Side-chain swaps in a minibinder against a DUF2577 protein

The target is a DUF2577 domain-containing protein from Bacillota, and the sequence used here may be a single domain of it. Its binding site is a largely hydrophobic patch of strands, bordered by polar side chains and loops.

Target sequence: MPDMVELIKSAAMGAVNDSKPMSVLFGKVVSTSPVKIFVEQKLTLNEAQLIFTNNVRDYDLEMTVEHFTEESNSHVHPYKGKKKFRVHNGLAAGDEVIMLQMQGGQKFVVLDKVVNT

Starting binder, 68 residues: SESEVSEEFVEEFVSYVKRAAEHLNLEQLRQLLRAVRRAFFGEGGQFSKKRGRSLVRYIERRIRELAS

Modelled complex:
């Protein structure tokens, strides 16, 4: 079986000759149930074309935390335990996003939300 | 999911992002740099830190070149 990286690389090299190379795109979230992203040139992307990073989705994060509890002036009591957090990075309609169009043009990585000033 | 992203795919992805970054203006590069830092080094990072450092250094160099 050919190596998956080489297969992807081979397909991407073929697409470069006939299609736009990999590029950075900016889009606007139109809806979230289902997710649709409008990109300039009147292209609307659907979930089948999208790959989401943790920067743009809700996910659970588990951390081991250490801290000290104080019961008296001269004593510190270390505590170490697991804490679970729900990170709320999911997209909302109207959000602007930076995306990477994968070579071959069929898949787009939604990398992060755009920060406005 | 996250278990489906191989090191080989990440390596290829980083290479392509570096090439794409050559066509960005300063503001776009700043947005890309922020996104890459969060994707590779954030608490929810999904990608190899080694590859992330290489990409960050590249984007930082591009920003310095355009800002000077």
């Amino acid at each position: 079986m050919p190596d998956m990286v080489e297969l992807i690389k081979s397909a991407a090299m073929g697409a470069v000759n006939d299609s736009k190379p990999m590029s950075v795109l900016f889009g606007k979230v139109v809806s979230t149930s289902p997710v649709k992203i409008f990109v300039e040139q009147k292209l609307t992307l659907n979930e089948a074309q999208l790959i989401f990073t943790n920067n743009v989705r809700d996910y659970d994060l588990e951390m081991t935390v250490e801290h000290f509890t104080e019961e008296s002036n001269s004593h510190v009591h270390p505590y170490k335990g697991k804490k679970k957090f729900r990170v709320h990075n999911g997209l909302a309609a109207g959000d602007e996003v930076i995306m990477l169009q994968m070579q071959g043009g069929q898949k787009f990585v939604v990398l992060d939300k755009v920060v406005n000033t | 999911s996250e278990s489906e992203v191989s090191e080989e795919f990440v390596e290829e992805f980083v290479s392509y992002v570096k090439r794409a970054a050559e066509h960005l203006n300063l503001e776009q590069l700043r947005q890309l740099l922020r996104a890459v830092r969060r994707a590779f080094f954030g608490e929810g990072g999904q990608f190899s830190k080694k590859r992330g450092r290489s990409l960050v250094r590249y984007i930082e160099r591009r920003i310095r070149e355009l800002a000077s």

The binder meets this site with two helices and a loop. Its first helix lies against target L100, M102 and V109, its second crosses target I98, L111 and D112, and the loop that follows reaches target T53, N54 and Y59. Each mutant is compared with the baseline, meaning the best design so far. All structures and effects described here are predictions from models, and none has been tested by experiment.

1. Swapping E to Y at position 12 and R to S at position 19, both in the first helix, is predicted to diminish binding. Binder E12 rests against target K9 in the baseline, while binder R19 has no steady partner. The mutant cannot be placed reliably on the target. Losing an acid beside a lysine may contribute, but the two swaps cannot be judged separately.

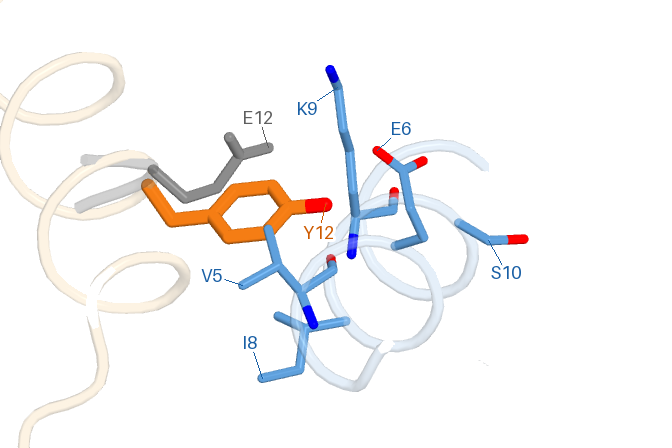
E to Y at position 12, laid onto the baseline pose near target V5, I8 and K9, with the old side chain gray, the new one orange and target residues blue. Each close-up shows one of several predicted models, with close polar atoms joined by dashes; the description keeps to bonds found in a majority of the models.

2. Swapping V to A at position 17, in the first helix, is predicted to boost binding greatly. The valine sits against target L100, which the alanine only grazes. The binder shifts: its F9 gains target I51 and V109, and its Y16 gains target M102, although its E43 slips off target L61. Trimming a branched side chain probably lets the helix settle so that nearby rings fit better. This mutant becomes the baseline.

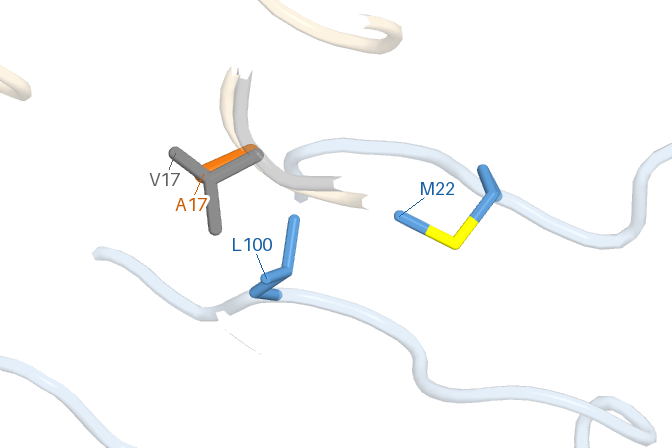
V to A at position 17, with target M22 and L100.

3. With E to S at position 12 and G to M at position 44, predicted binding is much weaker. Binder E12 now lies against target M102, and the backbone of binder G44, in the loop, hydrogen-bonds to target N54 and Y59. No dependable pose emerges for the mutant. Glycine may permit a loop shape that methionine resists, though the serine could also be responsible.

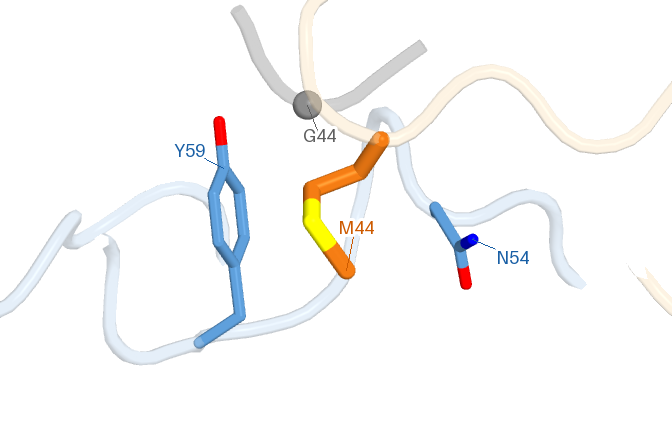
G to M at position 44, with target N54 and Y59.

4. The mutant with Q to E at position 31, in the second helix, ranks far lower. The glutamine touches target F26 and hydrogen-bonds to the backbone of target V115. Glutamate has nearly the same shape, so its negative charge may be poorly tolerated beside these nonpolar residues, but the mutant's pose is too uncertain to confirm this.

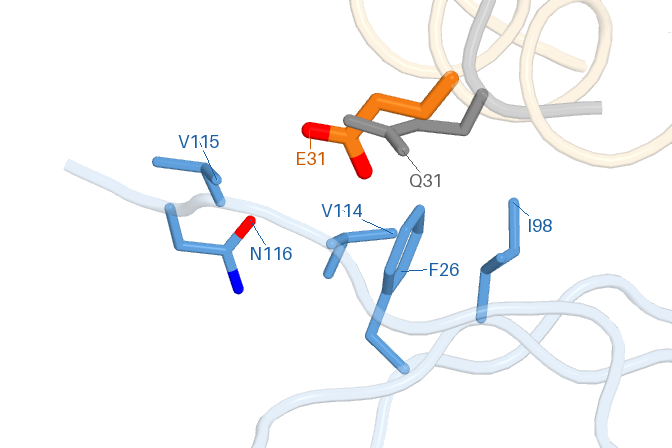
Q to E at position 31, with target F26, I98, V114 and V115.

5. Swapping Q to Y at position 31 is predicted to diminish binding sharply. The glutamine's contacts with target F26 and V115 give way to a complex with no well-defined arrangement. Tyrosine is uncharged, so the difficulty may lie in fitting its long, rigid, hydroxyl-tipped side chain.

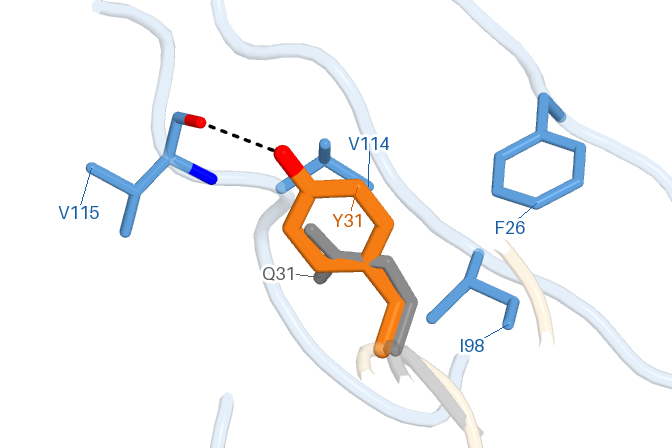
Q to Y at position 31, with target F26, I98, V114 and V115.

6. With Q to N at position 46, in the loop, predicted binding is weaker. The glutamine lies along target T53 and N54 and hydrogen-bonds to the latter's backbone. Asparagine, one carbon shorter, keeps only the packing against N54, which suggests that reach matters. Binder A35 gains a hydrogen bond to target N55, but binder G44 loses its bond to target Y59, and binder R38 its packing against target D112.

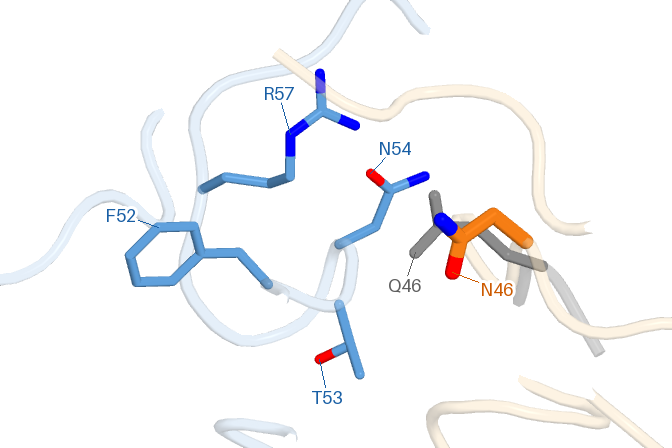
Q to N at position 46, with target F52, T53, N54 and R57.

7. A mutant combining Y to T at position 16 with Q to F at position 31 ranks lower. The first-helix tyrosine spans target M22, M102 and Q103, hydrogen-bonding to the last, whereas threonine meets only target L100. The phenylalanine leans on target V114 in place of the glutamine's contacts. Binder E12 picks up target Q103, but contacts with target S23, F26 and I98 disappear elsewhere. Either swap could underlie these scattered losses.

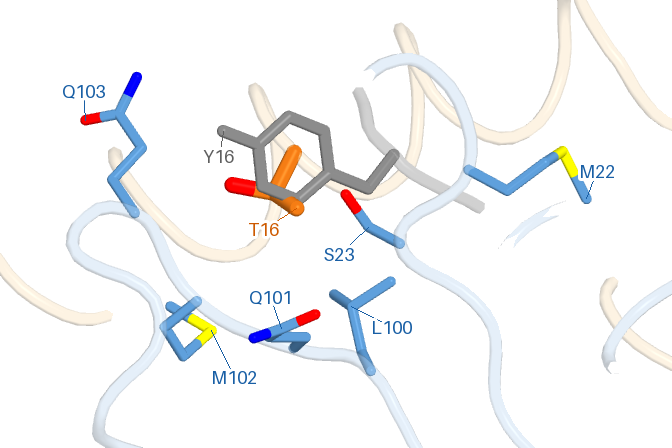
Y to T at position 16, with target M22, L100, M102 and Q103.

8. Swapping S to V at position 1 and Q to F at position 28 makes predicted binding much weaker. The terminal serine has no lasting contact, while the glutamine, in the second helix, rests on target F26. That makes position 28 the likelier cause, but the swaps come together and the mutant has no trustworthy pose to inspect.

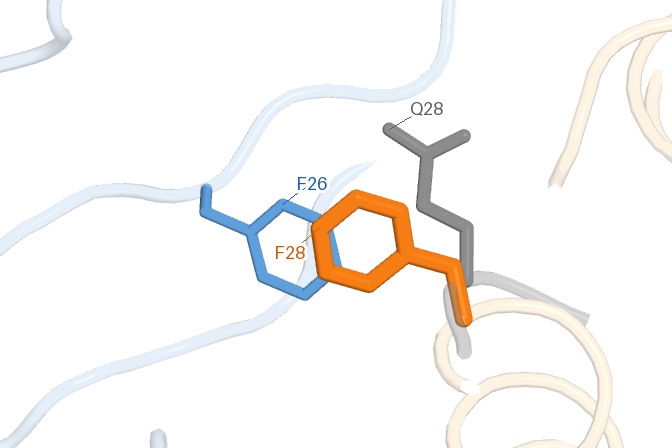
Q to F at position 28, with target F26.

9. Swapping R to I at position 34, in the second helix, is predicted to diminish binding. The arginine forms a salt bridge with target D112 and lies against target V115. Isoleucine only brushes D112, and binder Q31 also loses its hydrogen bond to the target backbone. Both length and positive charge appear useful here.

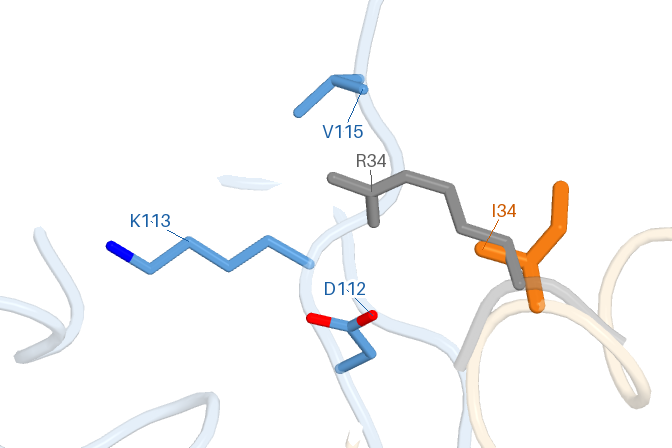
R to I at position 34, with target D112, K113 and V115.

10. The mutant with F to I at position 9, in the first helix, ranks far lower. The phenylalanine ring covers target I51, M102 and V109, while isoleucine makes only glancing contact with M102. The smaller side chain is still hydrophobic but apparently cannot span this patch.

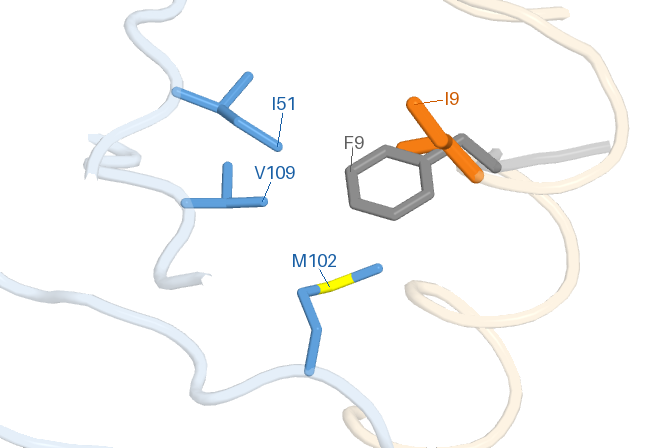
F to I at position 9, with target I51, M102 and V109.

11. With F to L at position 9, predicted binding is much weaker. Without the ring against target I51, M102 and V109, the binder's placement becomes uncertain. Leucine branches differently from isoleucine yet also falls well short, which points to a need for phenylalanine's size or flat face.

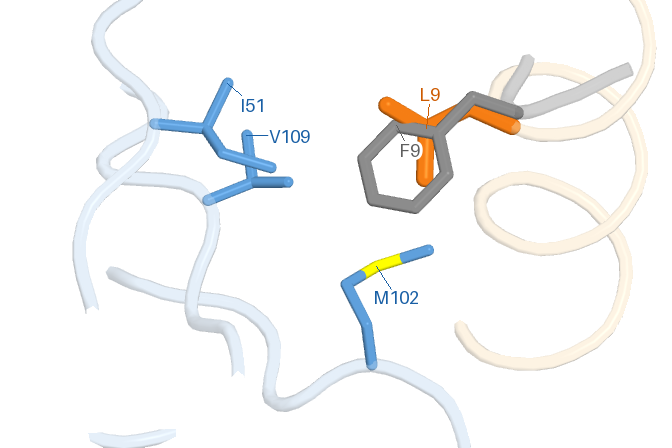
F to L at position 9, with target I51, M102 and V109.

12. Swapping R to F at position 38, in the second helix, is predicted to diminish binding greatly. The arginine lies against target N55 and makes a second salt bridge to target D112. The mutant yields no reliable pose, plausibly because a nonpolar ring offers these polar residues neither charge nor conventional hydrogen bonds.

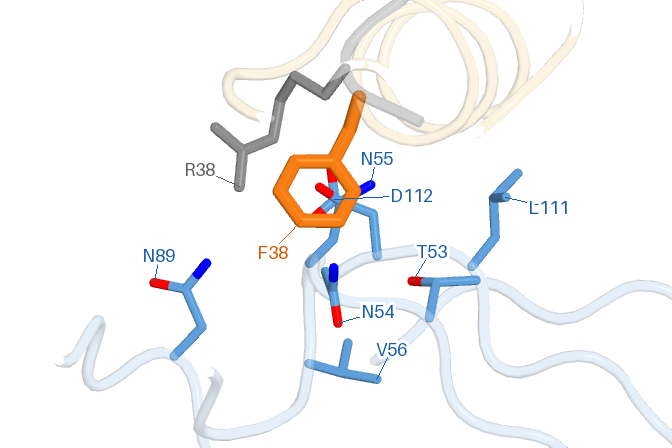
R to F at position 38, laid onto the baseline pose near target N55, L111 and D112.

13. Swapping Q to H at position 31 leaves predicted binding about the same. Histidine keeps the contact with target F26 and adds target V114, but lacks the hydrogen bond to target V115. That bond therefore seems replaceable, perhaps by the added packing. The baseline keeps its glutamine.

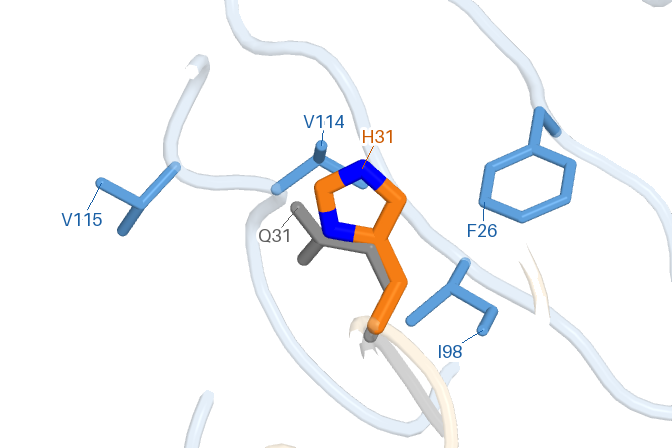
Q to H at position 31, with target F26, I98, V114 and V115.

14. A mutant combining E to G at position 2 with F to L at position 47, both in loops, ranks far lower. The glutamate has no regular partner on the target, and the phenylalanine touches target T53. The mutant cannot be positioned with confidence, and that one contact does not readily explain so large a drop or show which swap causes it.

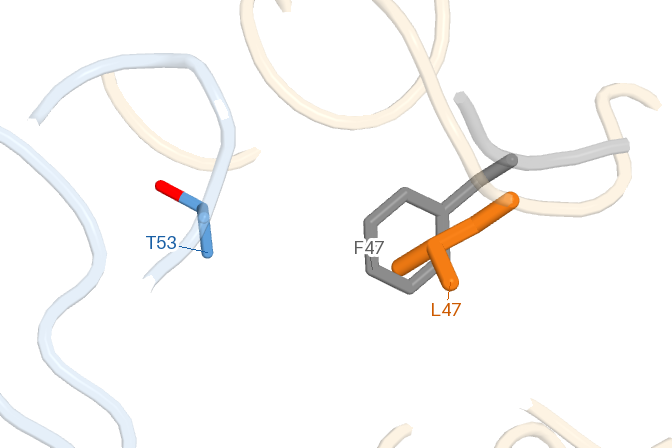
F to L at position 47, with target T53.

15. With A to G at position 20 and E to P at position 43, predicted binding is much stronger. In the first helix, the alanine's packing against target S23 gives way to a backbone hydrogen bond from glycine. In the loop, the glutamate only skims target Y59 and L61, whereas proline sits against L61. Binder Y16 gains packing and a backbone hydrogen bond with target S23, while losing target M22 and its bond to target Q103; binder E12 now bonds to that glutamine's backbone. Glycine may let the helix approach more closely, and proline may steady the loop while supplying nonpolar surface, but neither can be credited alone. Both swaps enter the baseline.

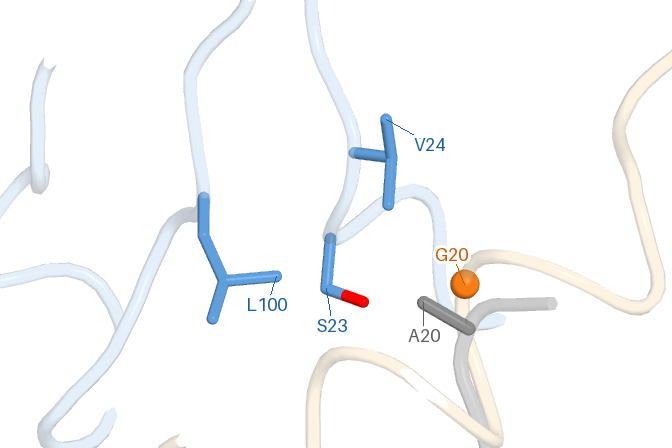
A to G at position 20, with target S23, V24 and L100.

16. Swapping Q to L at position 31 and A to L at position 39, both in the second helix, leaves predicted binding essentially unchanged. Binder L31 keeps target V114 and adds target F26, but gives up the bond to target V115. Binder L39 meets target T53, N55 and L111, where alanine makes only faint contact with the last two. Meanwhile, binder R34 loses target V115, and binder A35 its hydrogen bond to target N55. Gains and losses may cancel, and neither swap is kept.

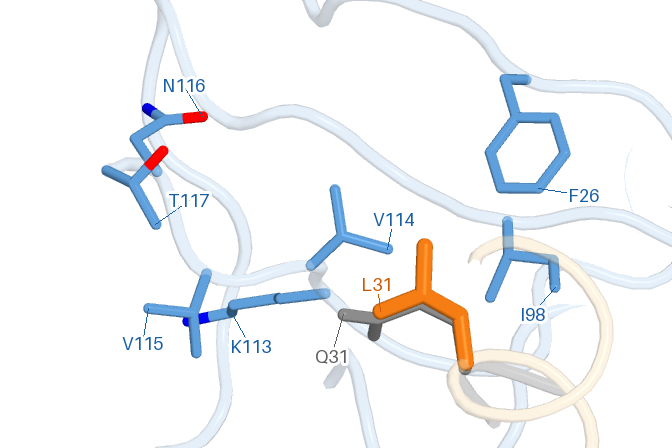
Q to L at position 31, with target F26, I98, V114 and V115.

The best design carries V to A at position 17, A to G at position 20 and E to P at position 43. It ranks far higher than the starting binder, and its interface is predicted with confidence.

Final sequence: SESEVSEEFVEEFVSYAKRGAEHLNLEQLRQLLRAVRRAFFGPGGQFSKKRGRSLVRYIERRIRELAS

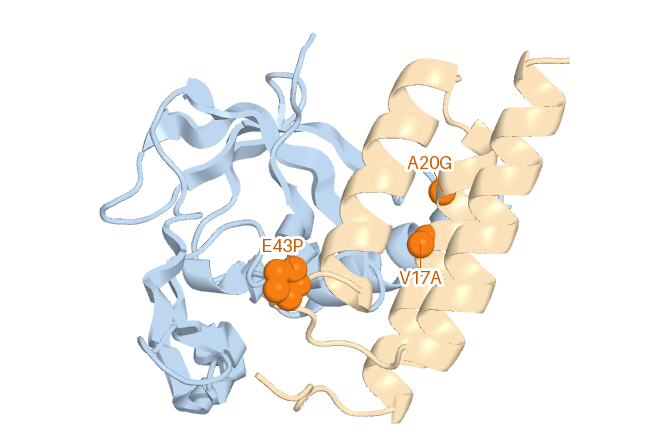
The final complex, with the target pale blue, the binder pale orange and the swaps at positions 17, 20 and 43 marked by orange spheres.

Against this target, the predictions favor a first helix that lays aromatic rings on the hydrophobic strands. Binder F9 covers target I51, M102 and V109, and neither isoleucine nor leucine replaces it. Binder F13 and Y16 cover target L100 and M102, although neither is tested alone. Near these rings, small residues are favored: alanine at position 17 and, at least when paired with proline at loop position 43, glycine at position 20.

Around the polar border, the predictions favor arginines at binder positions 34 and 38 to pair with target D112, and a glutamine at position 46 long enough to reach the backbone of target N54. Binder position 31 accepts glutamine or histidine, and leucine alongside a second leucine at position 39, but glutamate and tyrosine are best avoided there. Binder E12, Q28, G44 and F47 are worth keeping too, though the evidence comes only from paired swaps. Added hydrophobic bulk brings no predicted gain in these mutants; the favored designs keep the rings and salt bridges and make room for them to fit.